# Mutations in a minibinder against a DUF3303 family protein

The target is a DUF3303 family protein from Bradyrhizobium.

Target sequence: MKYMLEYTVRTAGLSHDQNFAGSQSLLTAFSKWKPEEEKGLTIHAFVANLAGRGGYVLVEADDPKIITTFVSKYNFWNDITVVPVIDIGESVPINASSLAWAQSASRS

Starting binder sequence: MSERVRRTVAEIDEALKERDAKAIEGFLTMTAAVGGAGPDDPEIRELTEGVAAVTRRHLREALS

A model of the two together, with the target as the first chain:
Amino acid sequence: MKYMLEYTVRTAGLSHDQNFAGSQSLLTAFSKWKPEEEKGLTIHAFVANLAGRGGYVLVEADDPKIITTFVSKYNFWNDITVVPVIDIGESVPINASSLAWAQSASRS
Amino acid sequence: MSERVRRTVAEIDEALKERDAKAIEGFLTMTAAVGGAGPDDPEIRELTEGVAAVTRRHLREALS
């Protein structure tokens, strides 16, 4: 199952020293991140917003608890949303079958 | 450059040693996000620019 993660770096309402400490600690923690140790997690894309303040990570895992484990590491610094997604090539035939069913089911 | 910026960059420089290119690319992306999310703050900008510079060096070495 694929998930789109949207991350946003929290800075609102913080002092200069608090923002510096947050940036320092996040960068330090992430500099030690070992993606190969994220068992069962595949990262397909990892991008930053052009204007900053966050970005997106497209991930895949068979167990949603793997997603929770990954995102919970960074909730201290980031607001993270998790949206389950499927490839457009998988969505199209499902929508076609659903339309065919709806047309058949609604005929009297 | 402030002393706490220099210390942090040196610590991250050390932490990035022998990391693979995928991890370093992810870290460079996070550094850009932190830099863009901060207020217009010279010290945070110095931090993110200094971290980005050492990270690019490590990425170049990891890809060679």
């Amino acid at each position: 199952m694929k998930y789109m993660l949207e991350y946003t770096v929290r800075t609102a309402g913080l002092s200069h020293d608090q923002n510096f400490a947050g940036s320092q600690s996040l960068l330090t923690a992430f500099s030690k991140w070992k993606p190969e140790e994220e068992k069962g997690l595949t990262i397909h894309a990892f991008v930053a917003n052009l204007a900053g303040r966050g970005g997106y990570v497209l991930v895949e895992a068979d167990d949603p608890k793997i997603i929770t484990t990954f995102v919970s590491k960074y909730n201290f610094w980031n607001d993270i949303t998790v949206v389950p997604v499927i490839d457009i090539g998988e969505s199209v035939p499902i929508n076609a079958s659903s339309l065919a069913w709806a047309q058949s089911a609604s005929r009297s | 450059m402030s002393e706490r910026v220099r210390r942090t960059v040196a610590e991250i420089d050390e932490a990035l040693k022998e990391r693979d290119a995928k991890a370093i690319e992810g870290f460079l992306t996070m550094t850009a996000a932190v830099g863009g999310a901060g207020p217009d703050d010279p010290e945070i900008r110095e931090l993110t620019e200094g971290v980005a510079a050492v990270t690019r060096r490590h990425l170049r070495e990891a890809l060679s």

All structures and outcomes described here come from computational prediction rather than measurement, and may not reflect real binding.

Round 1. Arg4Trp and Ala33Glu are introduced together. In the binder's first helix, Arg4 hydrogen-bonds to target His16, forms a salt bridge with Asp17 and rests on Phe20; Ala33, in the second helix, lies against target Gly54. The predicted binding outlook is negative. The variant cannot be placed reliably on the target. Losing the salt bridge or crowding a charge into alanine's space could each be responsible.

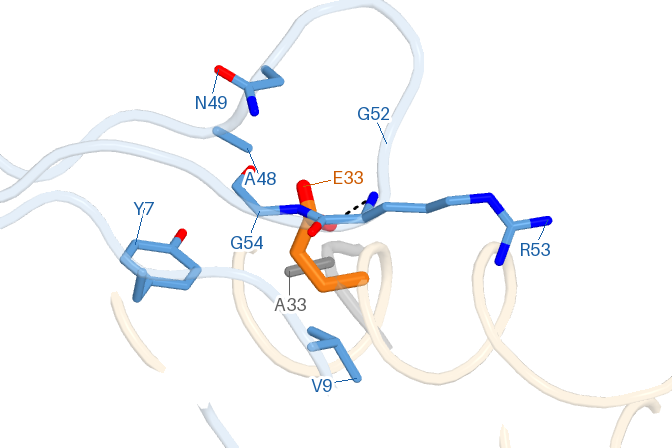
Ala33Glu near target Tyr7, Arg53 and Gly54, with the old side chain gray, the new one orange and target residues blue. Only one of the repeated predictions is pictured each time, with dashes for its possible hydrogen bonds; the text counts only contacts that most of the models share.

Round 2. Gly26Met is paired with Glu43Arg. Gly26, in the second helix, only grazes target Phe30 and Phe46, while Glu43, in the third, hydrogen-bonds to target His16 and contacts Phe20. When these mutations enter the starting design, predicted binding declines. No dependable binding arrangement emerges. Reversing the charge beside His16 may be unfavorable, but methionine's effect cannot be separated out.

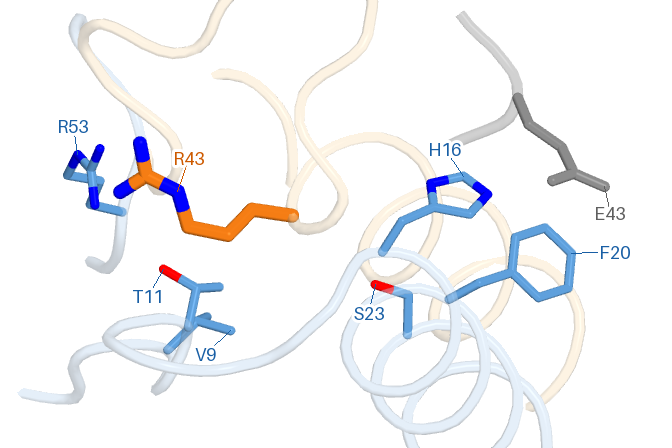
Glu43Arg overlaid on the earlier design's pose, with target His16, Phe20 and Arg53.

Round 3. Leu47Arg replaces a third-helix leucine that sits against target Phe20, Ser23, Gln24 and Leu27. For this mutation, binding is expected to get worse. The binder's position again becomes uncertain, probably because a charged group is poorly accommodated between the target's nonpolar phenylalanine and leucine.

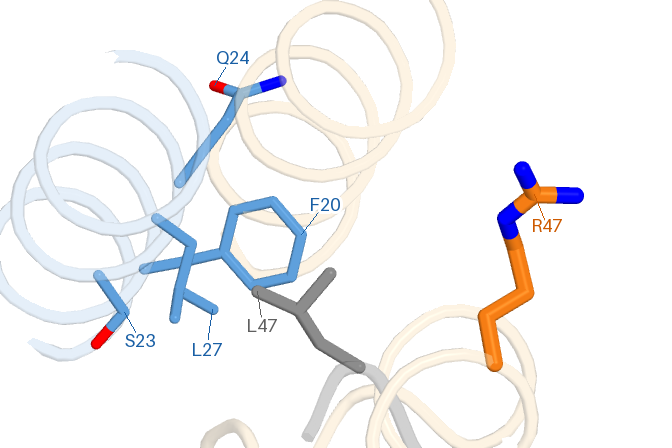
Leu47Arg overlaid on the earlier design's pose, with target Phe20, Ser23, Gln24 and Leu27.

Round 4. Gly26Tyr adds a side chain where glycine scarcely reaches target Phe30 and Phe46. Predicted affinity turns out much higher, and the variant becomes the best design so far. Tyr26 nestles against target Trp33, Pro35, Ile43 and Phe46, although binder Arg19 loses contact with target Lys34. The ring appears to fill a vacant hydrophobic pocket, and replacing glycine may also steady the helix.

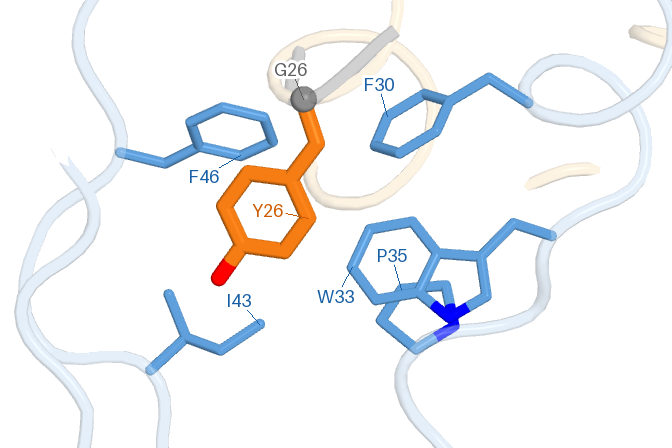
Gly26Tyr with target Phe30, Trp33, Pro35, Ile43 and Phe46.

Round 5. Arg4Phe and Tyr26Phe alter the arginine that engages target His16, Asp17 and Phe20, and the tyrosine lying against target Trp33, Pro35, Ile43 and Phe46. The variant's computed affinity is much lower than that of the best design so far. Phe26 keeps tyrosine's partners, but Phe4 retains only target Phe20, and binder Leu16 leaves target Ser31. The lost polar bonds at position 4 are a plausible cause, though the missing hydroxyl may contribute.

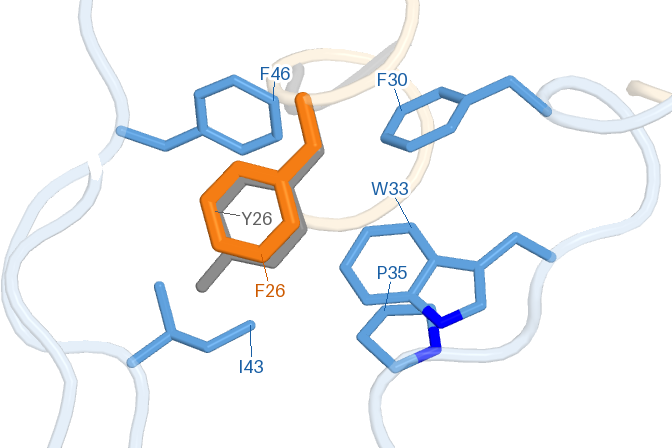
Tyr26Phe with target Phe30, Trp33, Pro35, Ile43 and Phe46.

Round 6. Met30Val and Ala33Val both fall in the second helix. Met30 contacts target Tyr7, Leu26, Phe30 and Phe46; Ala33 now touches target Tyr7 and Gly54 and shares a backbone hydrogen bond with Arg53. The computed outlook for binding is negative. Val30 no longer reaches target Tyr7 or Leu26, while Val33 adds contact with target Ala48 but loses the backbone bond. Short, branched valine may lack methionine's reach, and it generally suits helices less well.

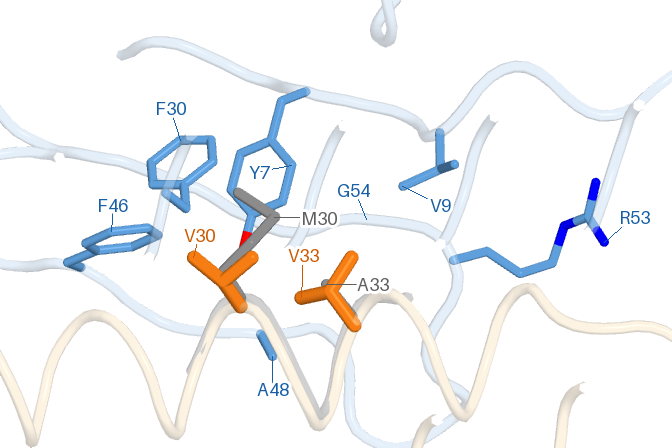
Met30Val and Ala33Val with target Tyr7, Phe30, Phe46, Ala48 and Arg53.

Round 7. Phe27Thr removes a second-helix ring from target Leu27, Phe30 and Ser31, and Glu43Leu replaces the glutamate that bonds to target His16 and touches Phe20. With both introduced, predicted binding holds roughly steady, and neither is kept. Thr27 touches only target Ser31, Leu43 touches only target Phe20, and binder Arg4 loses its bond to target His16. New contacts may compensate: binder Arg19 engages target Lys32 and Lys34, and binder Thr31 meets target Leu27.

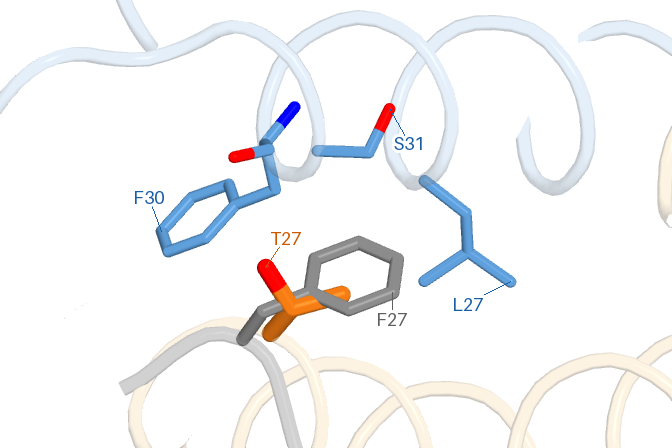
Phe27Thr with target Leu27, Phe30 and Ser31.

Round 8. Arg4Val changes only the arginine held by target His16, Asp17 and Phe20. Here, modelled binding gets much worse. No trustworthy placement of the binder remains. Valine offers neither charge nor a side-chain hydrogen-bond donor, like the phenylalanine of round 5, suggesting that arginine's polar interactions anchor this end of the interface.

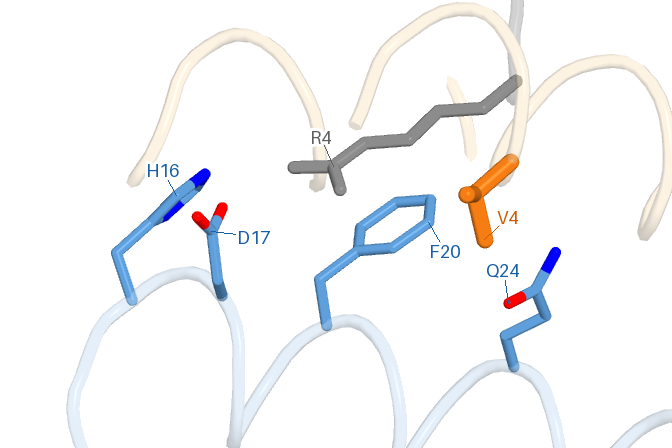
Arg4Val overlaid on the earlier design's pose, with target His16, Asp17, Phe20 and Gln24.

Round 9. Thr29Trp enlarges a second-helix residue lying along the target strand at Phe46, Val47 and Ala48. Affinity after this mutation is predicted to be far lower. Trp29 retains only target Phe46. Binder Tyr26, Met30 and Leu16 lose target Phe46, Tyr7 and Ser31, respectively, while binder Thr31 and Pro39 gain target Leu27 and Asn19. The bulky ring seems to push the helix out of its fit.

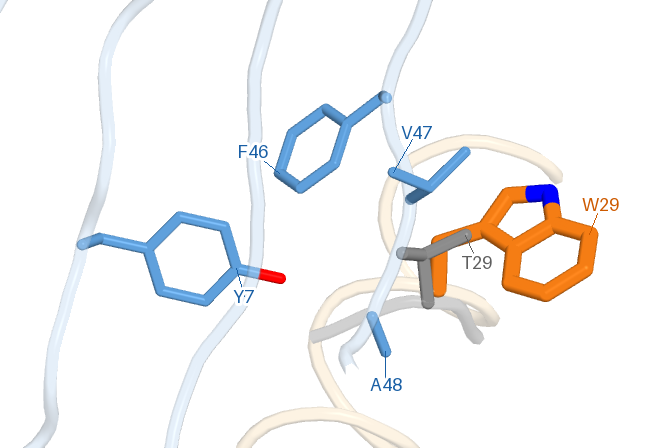
Thr29Trp with target Tyr7, Phe46, Val47 and Ala48.

Round 10. Glu11Gln accompanies Tyr26Phe. First-helix Glu11 has no consistent partner on the target, whereas Tyr26 contacts target Trp33, Pro35, Ile43 and Phe46. The variant's modelled affinity appears lower than that of the best design so far. Gln11 also lacks a partner and Phe26 keeps the same neighbors, so contacts do not explain the decline. Both Phe26 variants fare worse, hinting that the hydroxyl matters, but neither isolates it.

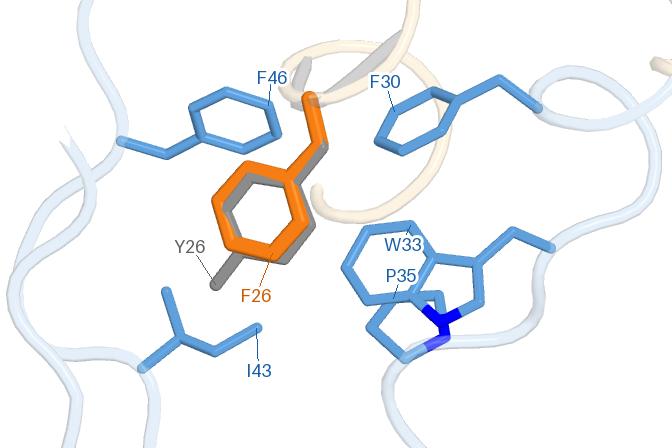
Tyr26Phe among target Phe30, Trp33, Pro35, Ile43 and Phe46.

Round 11. Ala33Ser is combined with Gly38Phe. Ala33 touches target Tyr7 and Gly54 and bonds to the Arg53 backbone; Gly38, in the loop after the second helix, makes no lasting contact. The predicted outlook is positive, and both mutations are carried forward in the best design so far. Ser33 gives up target Gly54 and Arg53 but hydrogen-bonds to Tyr7, while Phe38 rests on target Thr11 and Asn19. Either the compact polar contact or the added packing could explain the gain.

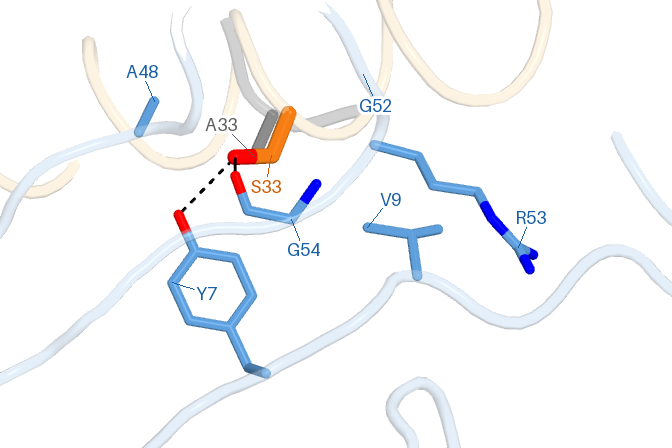
Ala33Ser with target Tyr7, Val9, Ala48, Arg53 and Gly54.

Round 12. Asp41Glu lengthens a loop residue that hydrogen-bonds to target His16. When it is introduced, computed binding stays about level, and Asp41 is retained. Glu41 keeps that bond, packs against the histidine and adds a bond to target Asn19. Binder Asp20 also no longer sits close to the like-charged target Glu36. These apparent gains bring no clear benefit, perhaps because exposed polar groups interact comparably well with water.

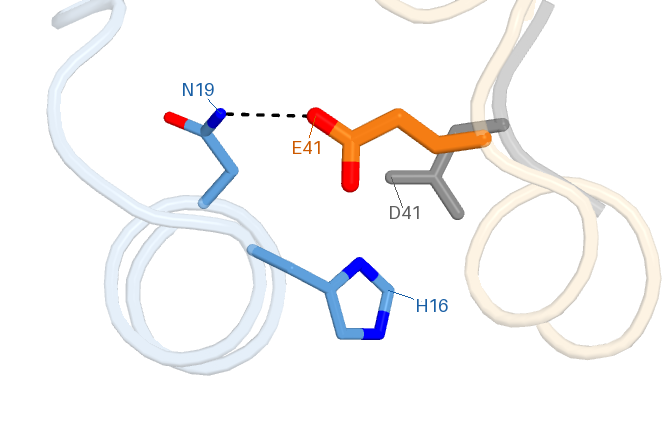
Asp41Glu with target His16 and Asn19.

Round 13. Arg19Glu and Phe38Asn affect two binder loops. Arg19 hydrogen-bonds to the backbone of target Ser31 and Trp33, and Phe38 contacts target Thr11 and Asn19. For this pair, predicted binding stays about where it was, and neither is adopted. Glu19 forms a salt bridge with target Lys34, which also gains a backbone-mediated hydrogen bond with binder Glu18. Asn38 makes only glancing contact, and binder Val34 loses target Leu26. One set of polar interactions may simply substitute for another.

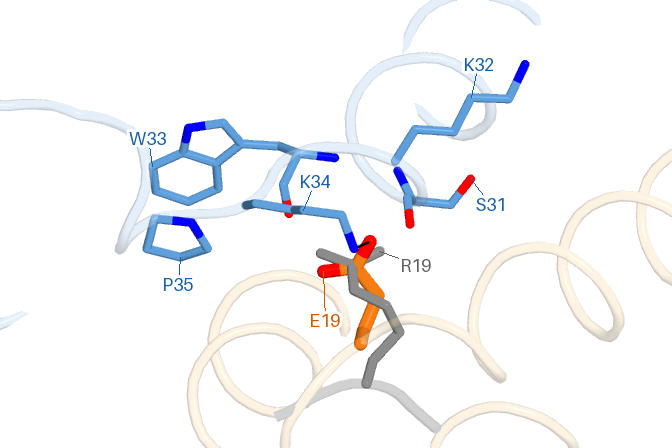
Arg19Glu with target Ser31, Lys32, Trp33, Lys34 and Pro35.

Round 14. Phe38Asn alone removes the ring from target Thr11 and Asn19. Expected affinity turns out essentially unchanged, and Phe38 stays. Asn38 just brushes target Thr11, Asn19 and Ser23, and binder Glu43 gains packing against target His16. The ring therefore seems dispensable. This points toward Ser33 as the source of the round 11 gain, although any replacement of Gly38 might also help.

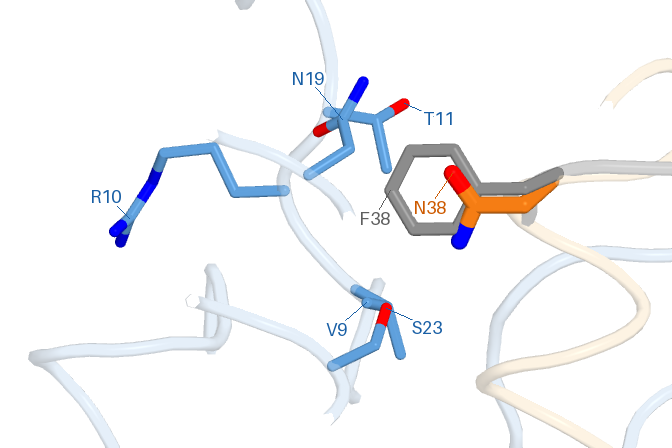
Phe38Asn with target Thr11, Asn19 and Ser23.

Round 15. Tyr26Thr shrinks the residue facing target Trp33, Pro35, Ile43 and Phe46, while Phe38Leu alters the one on target Thr11 and Asn19. The variant's predicted affinity is lower than that of the best design so far. Leu38 keeps both partners, whereas Thr26 gains target Phe30 but loses Pro35 and Ile43. Binder Thr8 loses its bond to target Gln24, and binder Ile44 leaves target Asn19. Since position 38 tolerates asparagine, the underfilled pocket is the likelier cause.

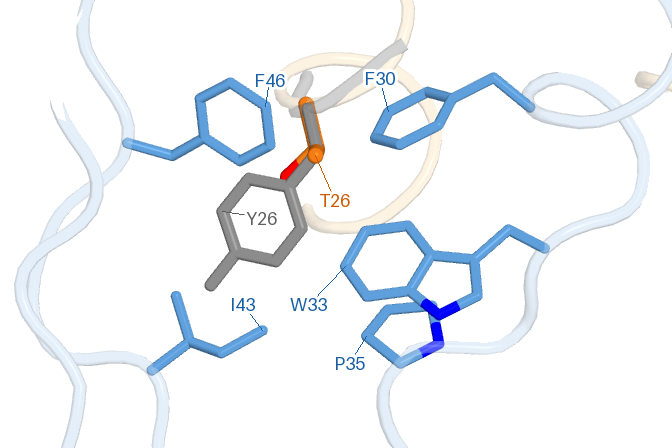
Tyr26Thr with target Phe30, Trp33, Pro35, Ile43 and Phe46.

Round 16. Phe27Val and Ser33Tyr replace the ring on target Leu27, Phe30 and Ser31 and the serine bonded to target Tyr7. The modelled binding outlook is negative. Val27 loses target Leu27. Tyr33 packs widely and hydrogen-bonds to target Asn78 and the backbone of Thr8 and Val9, and binder Glu11 pairs with target Lys32. However, binder Val34 and Ala37 lose target Leu26 and Arg53. Tyrosine may displace its neighbors despite its many contacts, though valine could share responsibility.

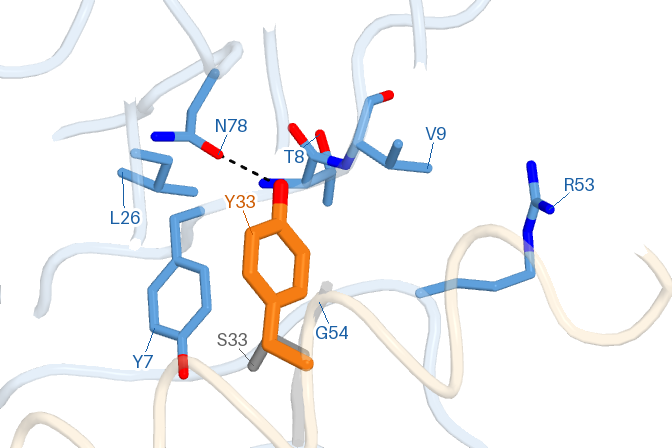
Ser33Tyr with target Tyr7, Thr8, Val9, Leu26, Arg53 and Asn78.

Round 17. Phe27Trp and Leu47Gln change two residues that share target Leu27. Phe27 also contacts target Phe30 and Ser31, and Leu47 contacts target Phe20 and Ser23. When both enter the best design so far, predicted binding declines sharply. Trp27 keeps the same partners, Gln47 hydrogen-bonds to target Ser23, and binder Ser33 gains a backbone bond to target Arg53. As with arginine in round 3, a polar group may be costly at position 47, but tryptophan's bulk cannot be excluded.

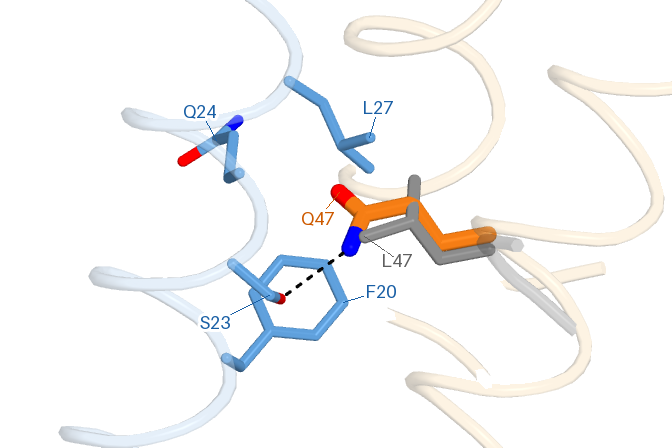
Leu47Gln with target Phe20, Ser23, Gln24 and Leu27.

Round 18. Val5Leu enlarges a first-helix residue resting on target Phe20. In this case, computed binding remains much the same, and Val5 is kept. Leu5 only skims target Phe20, binder Ala15 meets target Ser31, and binder Asp20 is no longer close to target Glu36. Position 5 appears to be a peripheral contact.

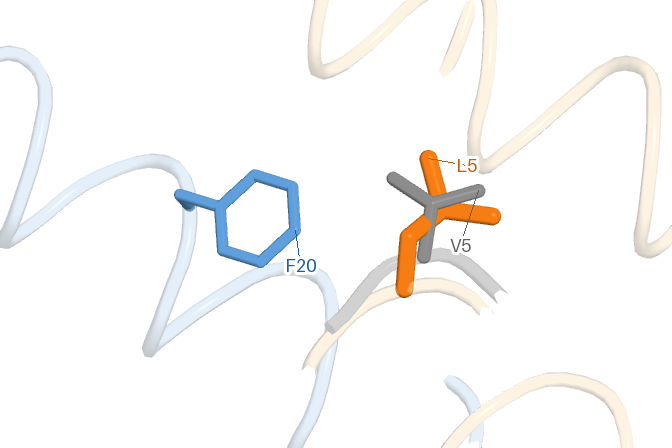
Val5Leu with target Phe20.

The best design overall is that of round 11, carrying Gly26Tyr, Ala33Ser and Gly38Phe. Its interface is modelled with confidence, and its predicted binding is far better than that of the starting design.

Final binder sequence: MSERVRRTVAEIDEALKERDAKAIEYFLTMTASVGGAFPDDPEIRELTEGVAAVTRRHLREALS

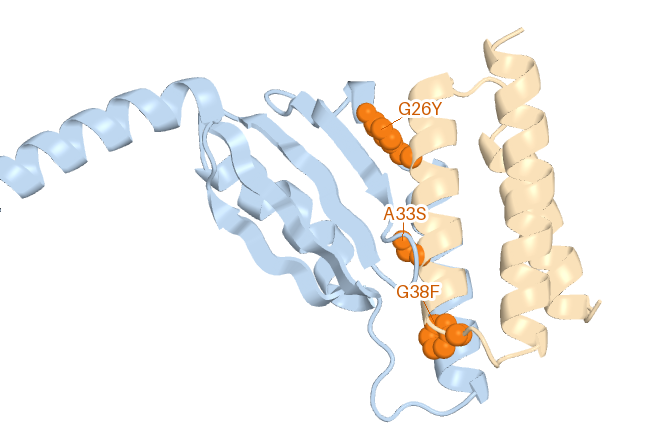
The final complex, with the target pale blue, the binder pale orange and side chains that differ from the start as orange spheres.

Against this target, the predictions favor a large aromatic side chain at binder position 26, preferably tyrosine, filling the pocket formed by target Trp33, Pro35, Ile43 and Phe46. They also favor Arg4 against target His16 and Asp17, and nonpolar Leu47 between target Phe20 and Leu27. Along the target's strands, the binder's second helix fares best with compact Thr29 and, on less direct evidence, long, flexible Met30 and small Ser33 bonded to target Tyr7.

Binder positions 5, 19, 38 and 41 tolerate the conservative or polar alternatives that gave level results, while evidence at 27 and 43 is mixed. The predictions argue against hydrophobic replacements for Arg4, arginine or possibly other polar groups at 47, and bulky rings at 29 or perhaps 33. Extra contacts alone do not ensure better predicted binding, particularly when neighboring residues lose theirs.